Nanobody design against a bacterial NTP pyrophosphohydrolase

The site on this bacterial NTP pyrophosphohydrolase mixes greasy and charged surface. One helix carries exposed isoleucines beside acidic side chains, and nearby loops add prolines, aromatic rings and further charges. A binder has to cover the nonpolar patches without leaving the carboxylates short of partners.

Target: MEENYIKRIRSLVGNEYIMVNATAVVIVNDSGEVLLEKRSDNNLWGLPGGLMELNETIKEAAIREVKEETNLDVCLTRFIGVFSNPFMRWKELDYAKVFTFAFTAKVIGGELKINDHESLEMKYFAYEELPPLHSIDTIEIIEQYYNFNKIMIEGEIYDG

Starting nanobody: QVQLVESGGGLVQAGGSLRLSCAASGSTISDYYIGWYRQAPGKERELVAAITIGGLRLYADSVKGRFTISRDNAKNTVYLQMNSLKPEDTAVYYCNFVDRYPRGPNEEDYQYWGKGTPVTVSS

Backbone model:
């Protein structure tokens, strides 16, 4: 596997404060519960998704991350918005501002299973019973999905 | 200039209740994601409860059904109602306010912490 984009950028700039892009995908079951994964790196829950690579479009990254992490084949159905985490840390010395493009998706194939070594558990949660989430932007994505029918851009509803 | 002052901690017997308060000055609480954290001796600080700008309430598994976070915008104050307290709830409790869209790149540009209020639950 080729070295990923974030590793490449860090080899060039070290611990500088940088900007990166990610995707996140809201997948719900017939009961309206959202699929979350428990991350092995922090034991907190998040949406399927991850950092983008240079050789893919935003939507391709979203679909790829879902397949890699959950084994589900999805098609994206709605753009939820753009969400940011201004102070994400991967390691004690690294930090970045992360812009996340969030989508809803419909399952079109595959069978849900833990598909990479970075996930400890996957589970559907009711909105009223959400566990502690790894980031505030993940909270905002889920809130936007359940409570609003409009695109959100960094805390502002966009009605374009 | 945002300042957070916690109160309401103390000594309580197991099974008892306490209500923690976090009074804010220098800003309006409805603009923030707000959390209560706790830190027991020798342990890392952990999230106990949070309330989002939109009013969604989140709880650690260890406190679900026993603790309730709430806010009173008129008093600019956030509360943590702690019921059915257990000895393992003993900790210093901190409130935390997060500015989602700060103007600077540093951690202190986007969040504020209170000084903490100790809670001791005796068996």
């Amino acid at each position: 596997m080729e070295e990923n984009y974030i590793k490449r950028i860090r080899s060039l700039v070290g611990n500088e404060y940088i900007m990166v892009n990610a995707t996140a995908v809201v997948i719900v079951n017939d009961s309206g519960e959202v699929l979350l994964e428990k991350r092995s790196d922090n034991n907190l829950w998040g949406l399927p998704g991850g950092l983008m690579e240079l050789n893919e479009t935003i939507k391709e990254a979203a679909i790829r991350e879902v397949k890699e992490e959950t084994n589900l084949d999805v098609c994206l159905t709605r753009f939820i918005g753009v969400f940011s985490n201004p102070f994400m840390r991967w390691k004690e010395l690294d930090y970045a501002k992360v812009f996340t493009f969030a989508f809803t998706a419909k399952v079109i194939g595959g069978e849900l299973k833990i598909n990479d070594h970075e996930s400890l558990e996957m589970k559907y949660f009711a909105y009223e019973e959400l566990p502690p989430l790894h980031s505030i932007d993940t909270i905002e994505i889920i809130e936007q999905y359940y409570n609003f029918n409009k695109i959100m851009i960094e805390g502002e509803i966009y009605d374009g | 200039q945002v300042q957070l002052v916690e109160s309401g901690g103390g000594l309580v017997q197991a099974g008892g209740s306490l209500r923690l308060s976090c009074a804010a000055s220098g800003s309006t609480i409805s603009d923030y994601y707000i959390g209560w954290y706790r830190q027991a001796p020798g342990k890392e600080r952990e999230l106990v409860a949070a309330i989002t700008i939109g009013g969604l309430r989140l709880y650690a598994d260890s406190v679900k059904g026993r603790f309730t976070i709430s806010r009173d915008n008129a008093k600019n104050t956030v509360y943590l109602q702690m019921n059915s307290l257990k000895p393992e709830d003993t900790a210093v409790y901190y409130c935390n306010f997060v500015d989602r869209y700060p103007r600077g790149p540093n951690e202190e540009d986007y969040q504020y912490w209170g000084k903490g209020t100790p809670v001791t639950v005796s068996s």

All structures and binding changes here come from prediction, with nothing measured at the bench. Numbering runs sequentially along each chain and follows no antibody scheme. Edits are always in the nanobody, and each mutant is built on and compared with the current lead, initially the starting design.

Mutant 1 has aspartate in place of Gly54, which grazes the target's Glu143, and asparagine in place of Tyr110, which rests on the target's Pro86 and Phe87. Predicted binding is essentially unchanged, and the pair is not kept. Asp54 brings a like charge near Glu143, and Asn110 retains only Phe87. Both look unfavorable, so the contacts leave this tolerance unexplained.

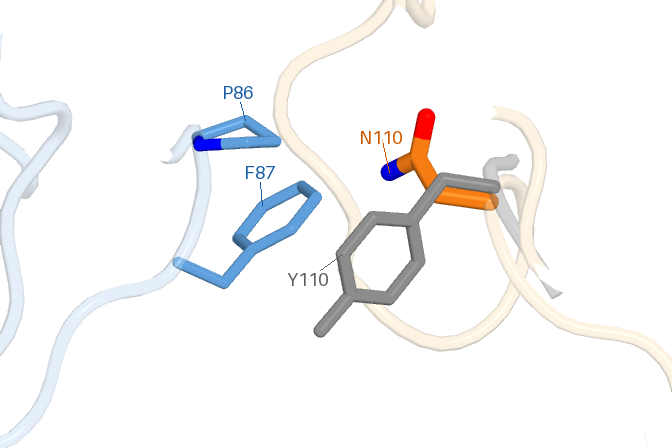
Asparagine (orange) in place of Tyr110 (gray), beside target Pro86 and Phe87 (blue). In every panel, a dashed line is a polar contact in that particular model; the discussion ignores those that don't recur across predictions.

Mutant 2 puts asparagine in place of Gly54, at the edge of target Glu143, and proline in place of Arg103, a CDR3 residue with no lasting contact. It is predicted to bind more tightly and becomes the current lead. Asn54 packs against Glu143 and hydrogen-bonds to it, as a neutral amide can without repulsion. Pro103 makes no steady contact, and the nanobody's Pro102 and Pro105 lose theirs. Either edit could be responsible.

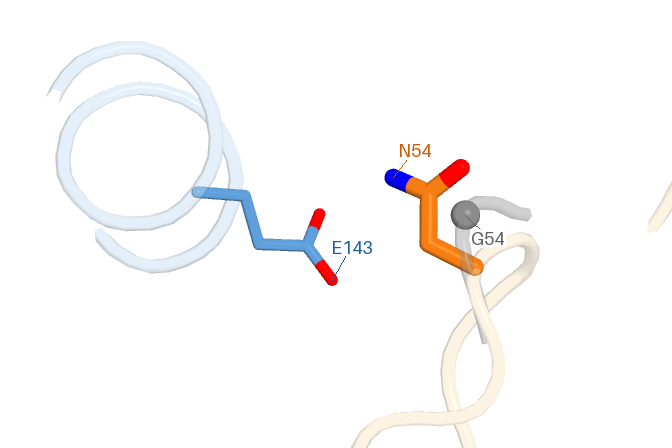
Asparagine in place of Gly54, beside target Glu143.

Mutant 3 carries lysine in place of Thr52, which hydrogen-bonds to target Glu143, and valine in place of Tyr110, which lies on target Pro86 and Phe87. The pair is expected to hurt badly and is dropped. No reliable binding arrangement emerges. Lysine may be too long despite its complementary charge, though valine's smaller surface could also matter.

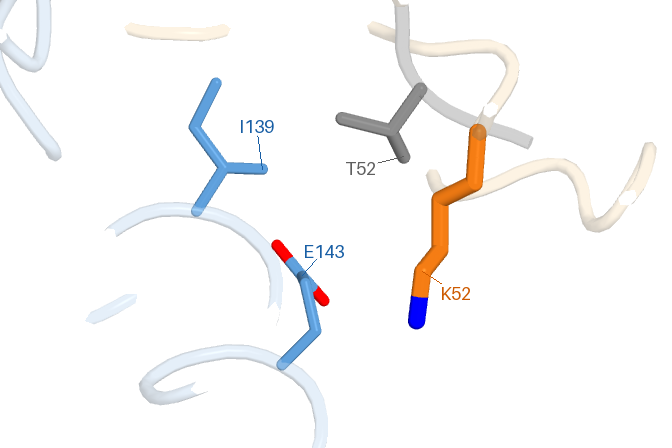
Lysine in place of Thr52, with target Ile139 and Glu143.

Mutant 4 edits CDR2, with isoleucine in place of Leu56, which touches target Tyr127 and Glu143, and valine in place of Leu58, which touches target Leu130 and Ile139. Binding is predicted to be far weaker, and the current lead stands. The model cannot place this mutant with confidence. Both replacements are nonpolar but branch nearer the backbone, suggesting that shape matters.

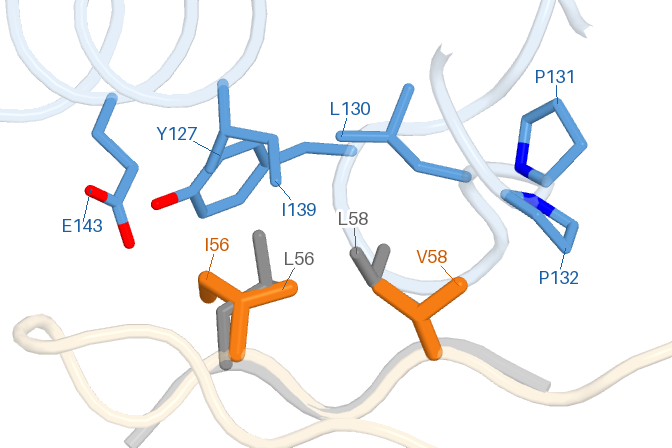
Isoleucine and valine in place of Leu56 and Leu58, laid onto the earlier pose near target Tyr127, Leu130 and Ile139.

Mutant 5 has phenylalanine in place of Tyr59, which brushes target Pro132, and histidine in place of Tyr101, which hydrogen-bonds to target Glu140 and the Gly155 backbone and packs against Glu154 and Gly155. It is predicted to bind more weakly and is set aside. Phe59 still brushes Pro132, but His101 only skims target Glu156, with small packing shifts elsewhere. The lost hydrogen bonds are the likelier cause.

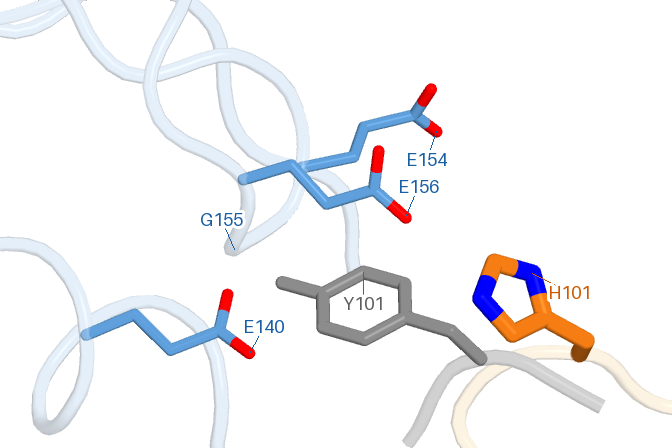
Histidine in place of Tyr101, with target Glu140, Glu154, Gly155 and Glu156.

Mutant 6 places glutamate in place of Tyr33, the CDR1 ring covering target Ile136 and Ile139. This edit is expected to hurt severely and is not kept. The docking becomes uncertain, probably because a carboxylate covers isoleucines poorly and would sit near the helix's own acids.

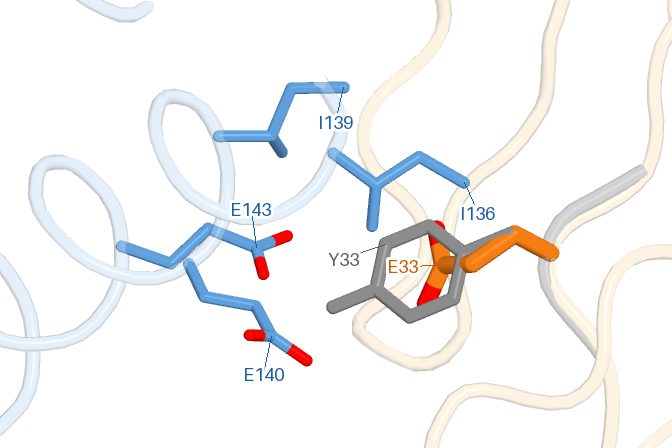
Glutamate in place of Tyr33, laid onto the earlier pose near target Ile136, Ile139, Glu140 and Glu143.

Mutant 7 has lysine in place of Pro105, a CDR3 residue that now lacks a steady contact. Predicted binding is much tighter, making this the current lead. Lys105 only grazes target Phe87, too little to explain the gain. Removing proline may let the loop settle differently, or the positive charge may suit an acidic target.

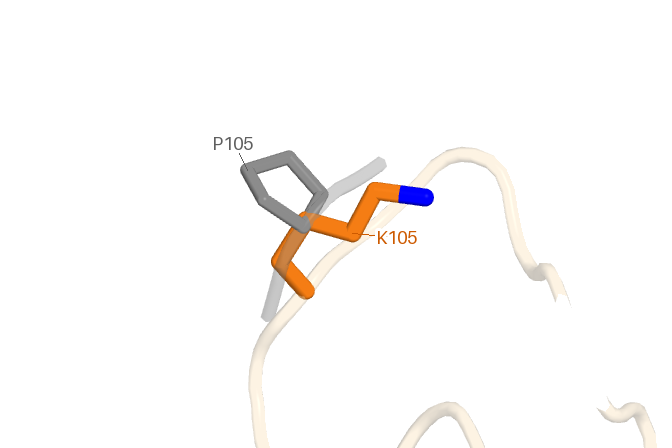
Lysine in place of Pro105, with no target residue close enough to show.

Mutant 8 introduces serine in place of Leu56, which packs against target Tyr127, and glutamine in place of Leu58, which meets target Leu130. It is predicted to bind far more weakly, so both leucines stay. No dependable pose is found. Polar side chains presumably make poor partners for this nonpolar patch.

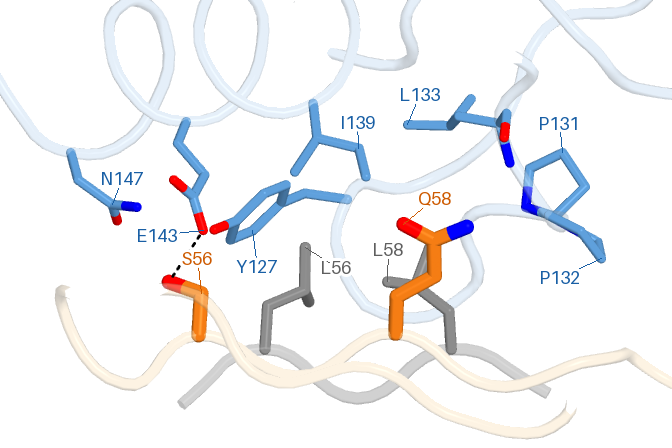
Serine and glutamine in place of Leu56 and Leu58, near target Tyr127, Pro131, Pro132 and Ile139.

Mutant 9 restores arginine in place of Pro103, which has no regular target partner. The reversal is expected to hurt greatly, and proline stays. Arg103 finds no partner either, so proline may act by restraining CDR3. Extra positive charge is evidently not enough to improve the prediction.

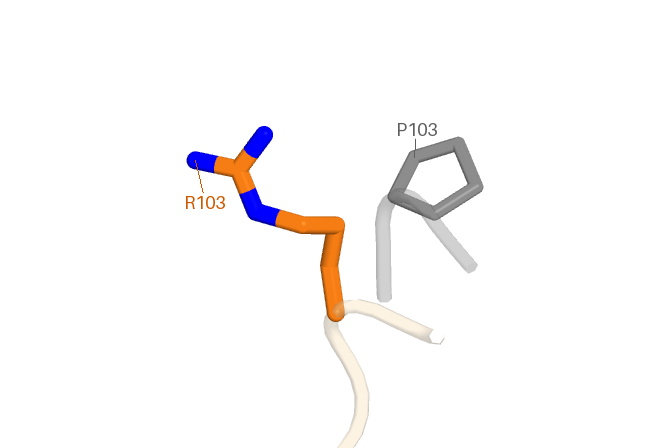
Arginine in place of Pro103, with no target residue close enough to show.

Mutant 10 combines tryptophan in place of Tyr33, over target Ile136 and Ile139, with histidine in place of Arg100. That arginine forms a salt bridge with target Glu140, hydrogen-bonds to the Ser84 backbone and packs against Ile136 and Asp137. Much weaker binding is predicted, and the pair is discarded. The complex is no longer confidently modelled. Histidine lacks arginine's reach and dependable charge, and tryptophan may crowd the helix, but their effects cannot be separated.

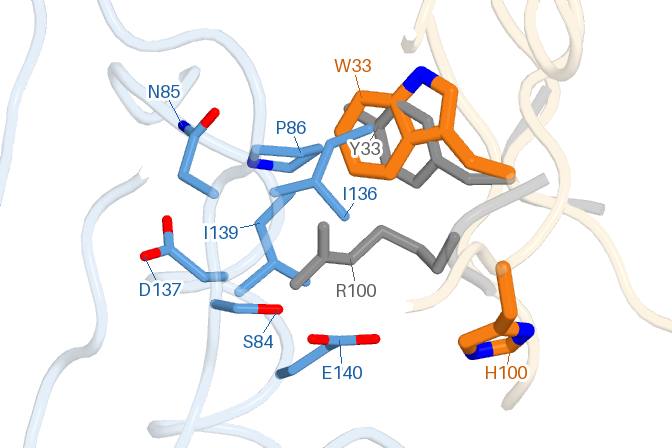
Histidine and tryptophan in place of Arg100 and Tyr33, laid onto the earlier pose near target Ser84, Ile136, Ile139 and Glu140.

Mutant 11 has aspartate in place of Tyr33, the cover for the target's two isoleucines, and tyrosine in place of Leu56, the partner of target Tyr127. Together they are expected to hurt heavily, leaving the current lead unchanged. No trustworthy pose results. Aspartate probably shares glutamate's drawbacks at position 33, so little can be said about Tyr56.

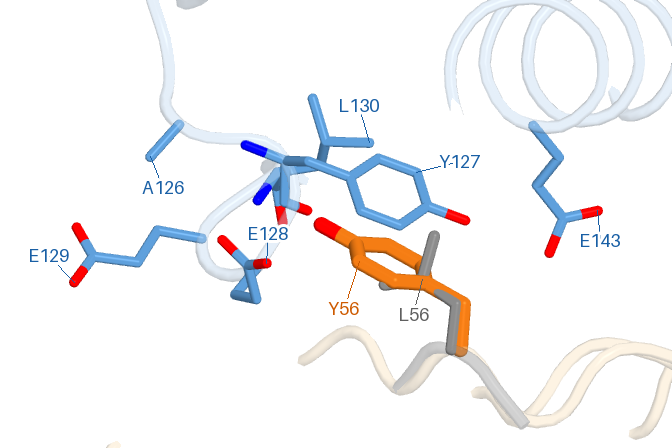
Tyrosine in place of Leu56, laid onto the earlier pose near target Tyr127, Leu130 and Glu143.

Mutant 12 takes glutamate in place of Leu58, which contacts target Leu130, and asparagine in place of Tyr101, which engages target Glu140, Glu154 and Gly155. It is predicted to bind much more weakly and is dropped. Its placement is unresolved. Charge on a greasy patch and a shortened hydrogen-bond donor are both plausible causes.

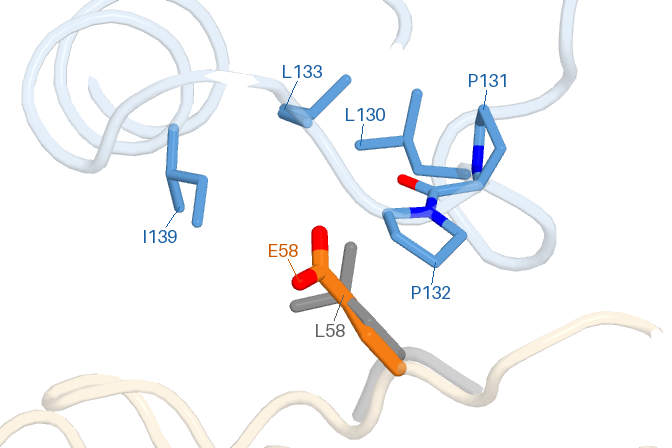
Glutamate in place of Leu58, laid onto the earlier pose near target Leu130, Pro131, Pro132 and Ile139.

Mutant 13 has proline in place of Val98, which sits against target Ile136 at the base of CDR3. Predicted binding weakens sharply, and valine is retained. The model settles on no clear arrangement. Proline lacks a backbone NH and may distort the strand leading into the loop.

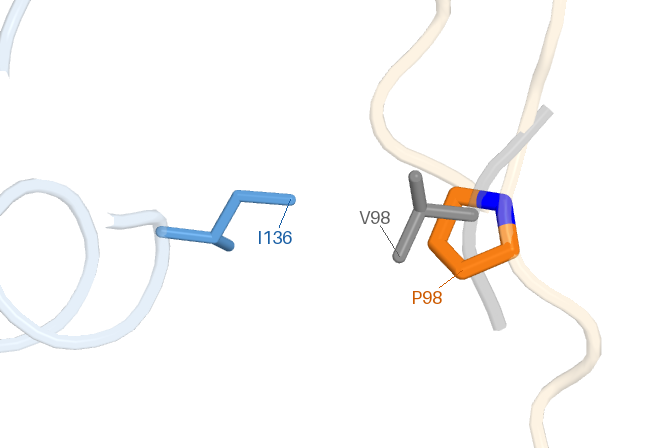
Proline in place of Val98, laid onto the earlier pose beside target Ile136.

Mutant 14 puts alanine in place of Tyr101, removing the hydroxyl that can bond to target Glu140 and the ring lying on target Glu154 and Gly155. This is expected to hurt a great deal and is not adopted. Ala101 holds no contact, and the nanobody's Arg100 loses its packing on target Asp137. As with histidine and asparagine, the replacement seems too short.

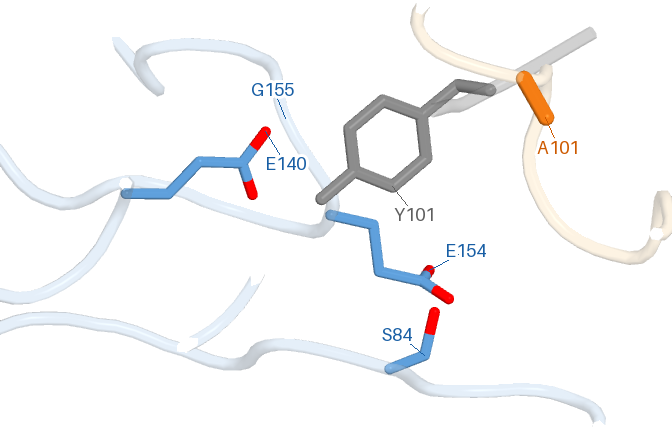
Alanine in place of Tyr101, with target Ser84, Glu140, Glu154 and Gly155.

Mutant 15 has isoleucine in place of Leu58, against target Leu130, and leucine in place of Val98, against target Ile136. Far weaker binding is predicted, and neither edit is kept. The pose is again uncertain. Both edits preserve nonpolar character, so at least one position probably demands a close steric fit.

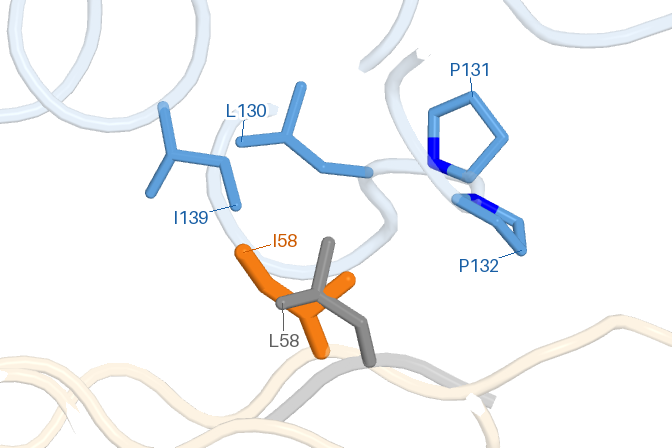
Isoleucine in place of Leu58, near target Leu130, Pro131, Pro132 and Ile139.

The best design is mutant 7, carrying Asn54, Pro103 and Lys105. It has a confidently modelled interface and is predicted to bind far more tightly than the start.

Final nanobody: QVQLVESGGGLVQAGGSLRLSCAASGSTISDYYIGWYRQAPGKERELVAAITINGLRLYADSVKGRFTISRDNAKNTVYLQMNSLKPEDTAVYYCNFVDRYPPGKNEEDYQYWGKGTPVTVSS

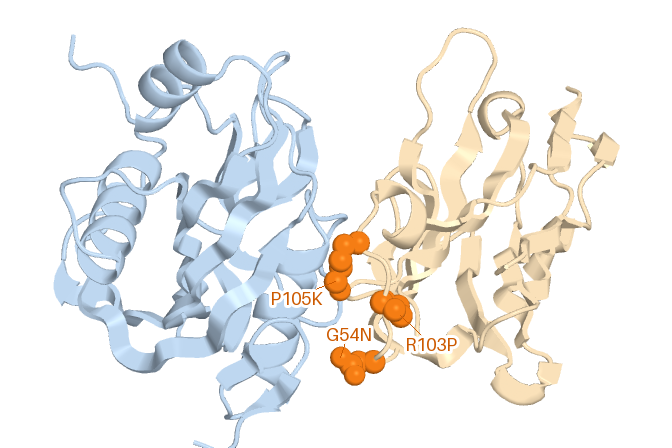
The final complex, with the target pale blue, the nanobody pale orange and the changed side chains as orange spheres.

The predictions favor nonpolar cover for the target's Ile136 and Ile139, supplied by the nanobody's Tyr33 and Val98, and leucines at 56 and 58 against target Tyr127 and Leu130. The helix's acids are met by hydrogen-bond donors: long Arg100 and Tyr101 for Glu140, and compact, neutral Thr52 and Asn54 for Glu143. At the margin, nanobody Glu107 pairs with target Arg89 and Tyr95, while Tyr110 covers target Pro86 and Phe87 but may be replaceable. Proline at 103 and lysine at 105 are favored despite little direct contact.

The predictions disfavor an acid at 33, proline at 98, a shorter side chain at 101 and arginine at 103. Every mutant altering Thr52, Leu56, Leu58 or Arg100 is also expected to hurt, even with conservative replacements, although that evidence comes only from paired edits.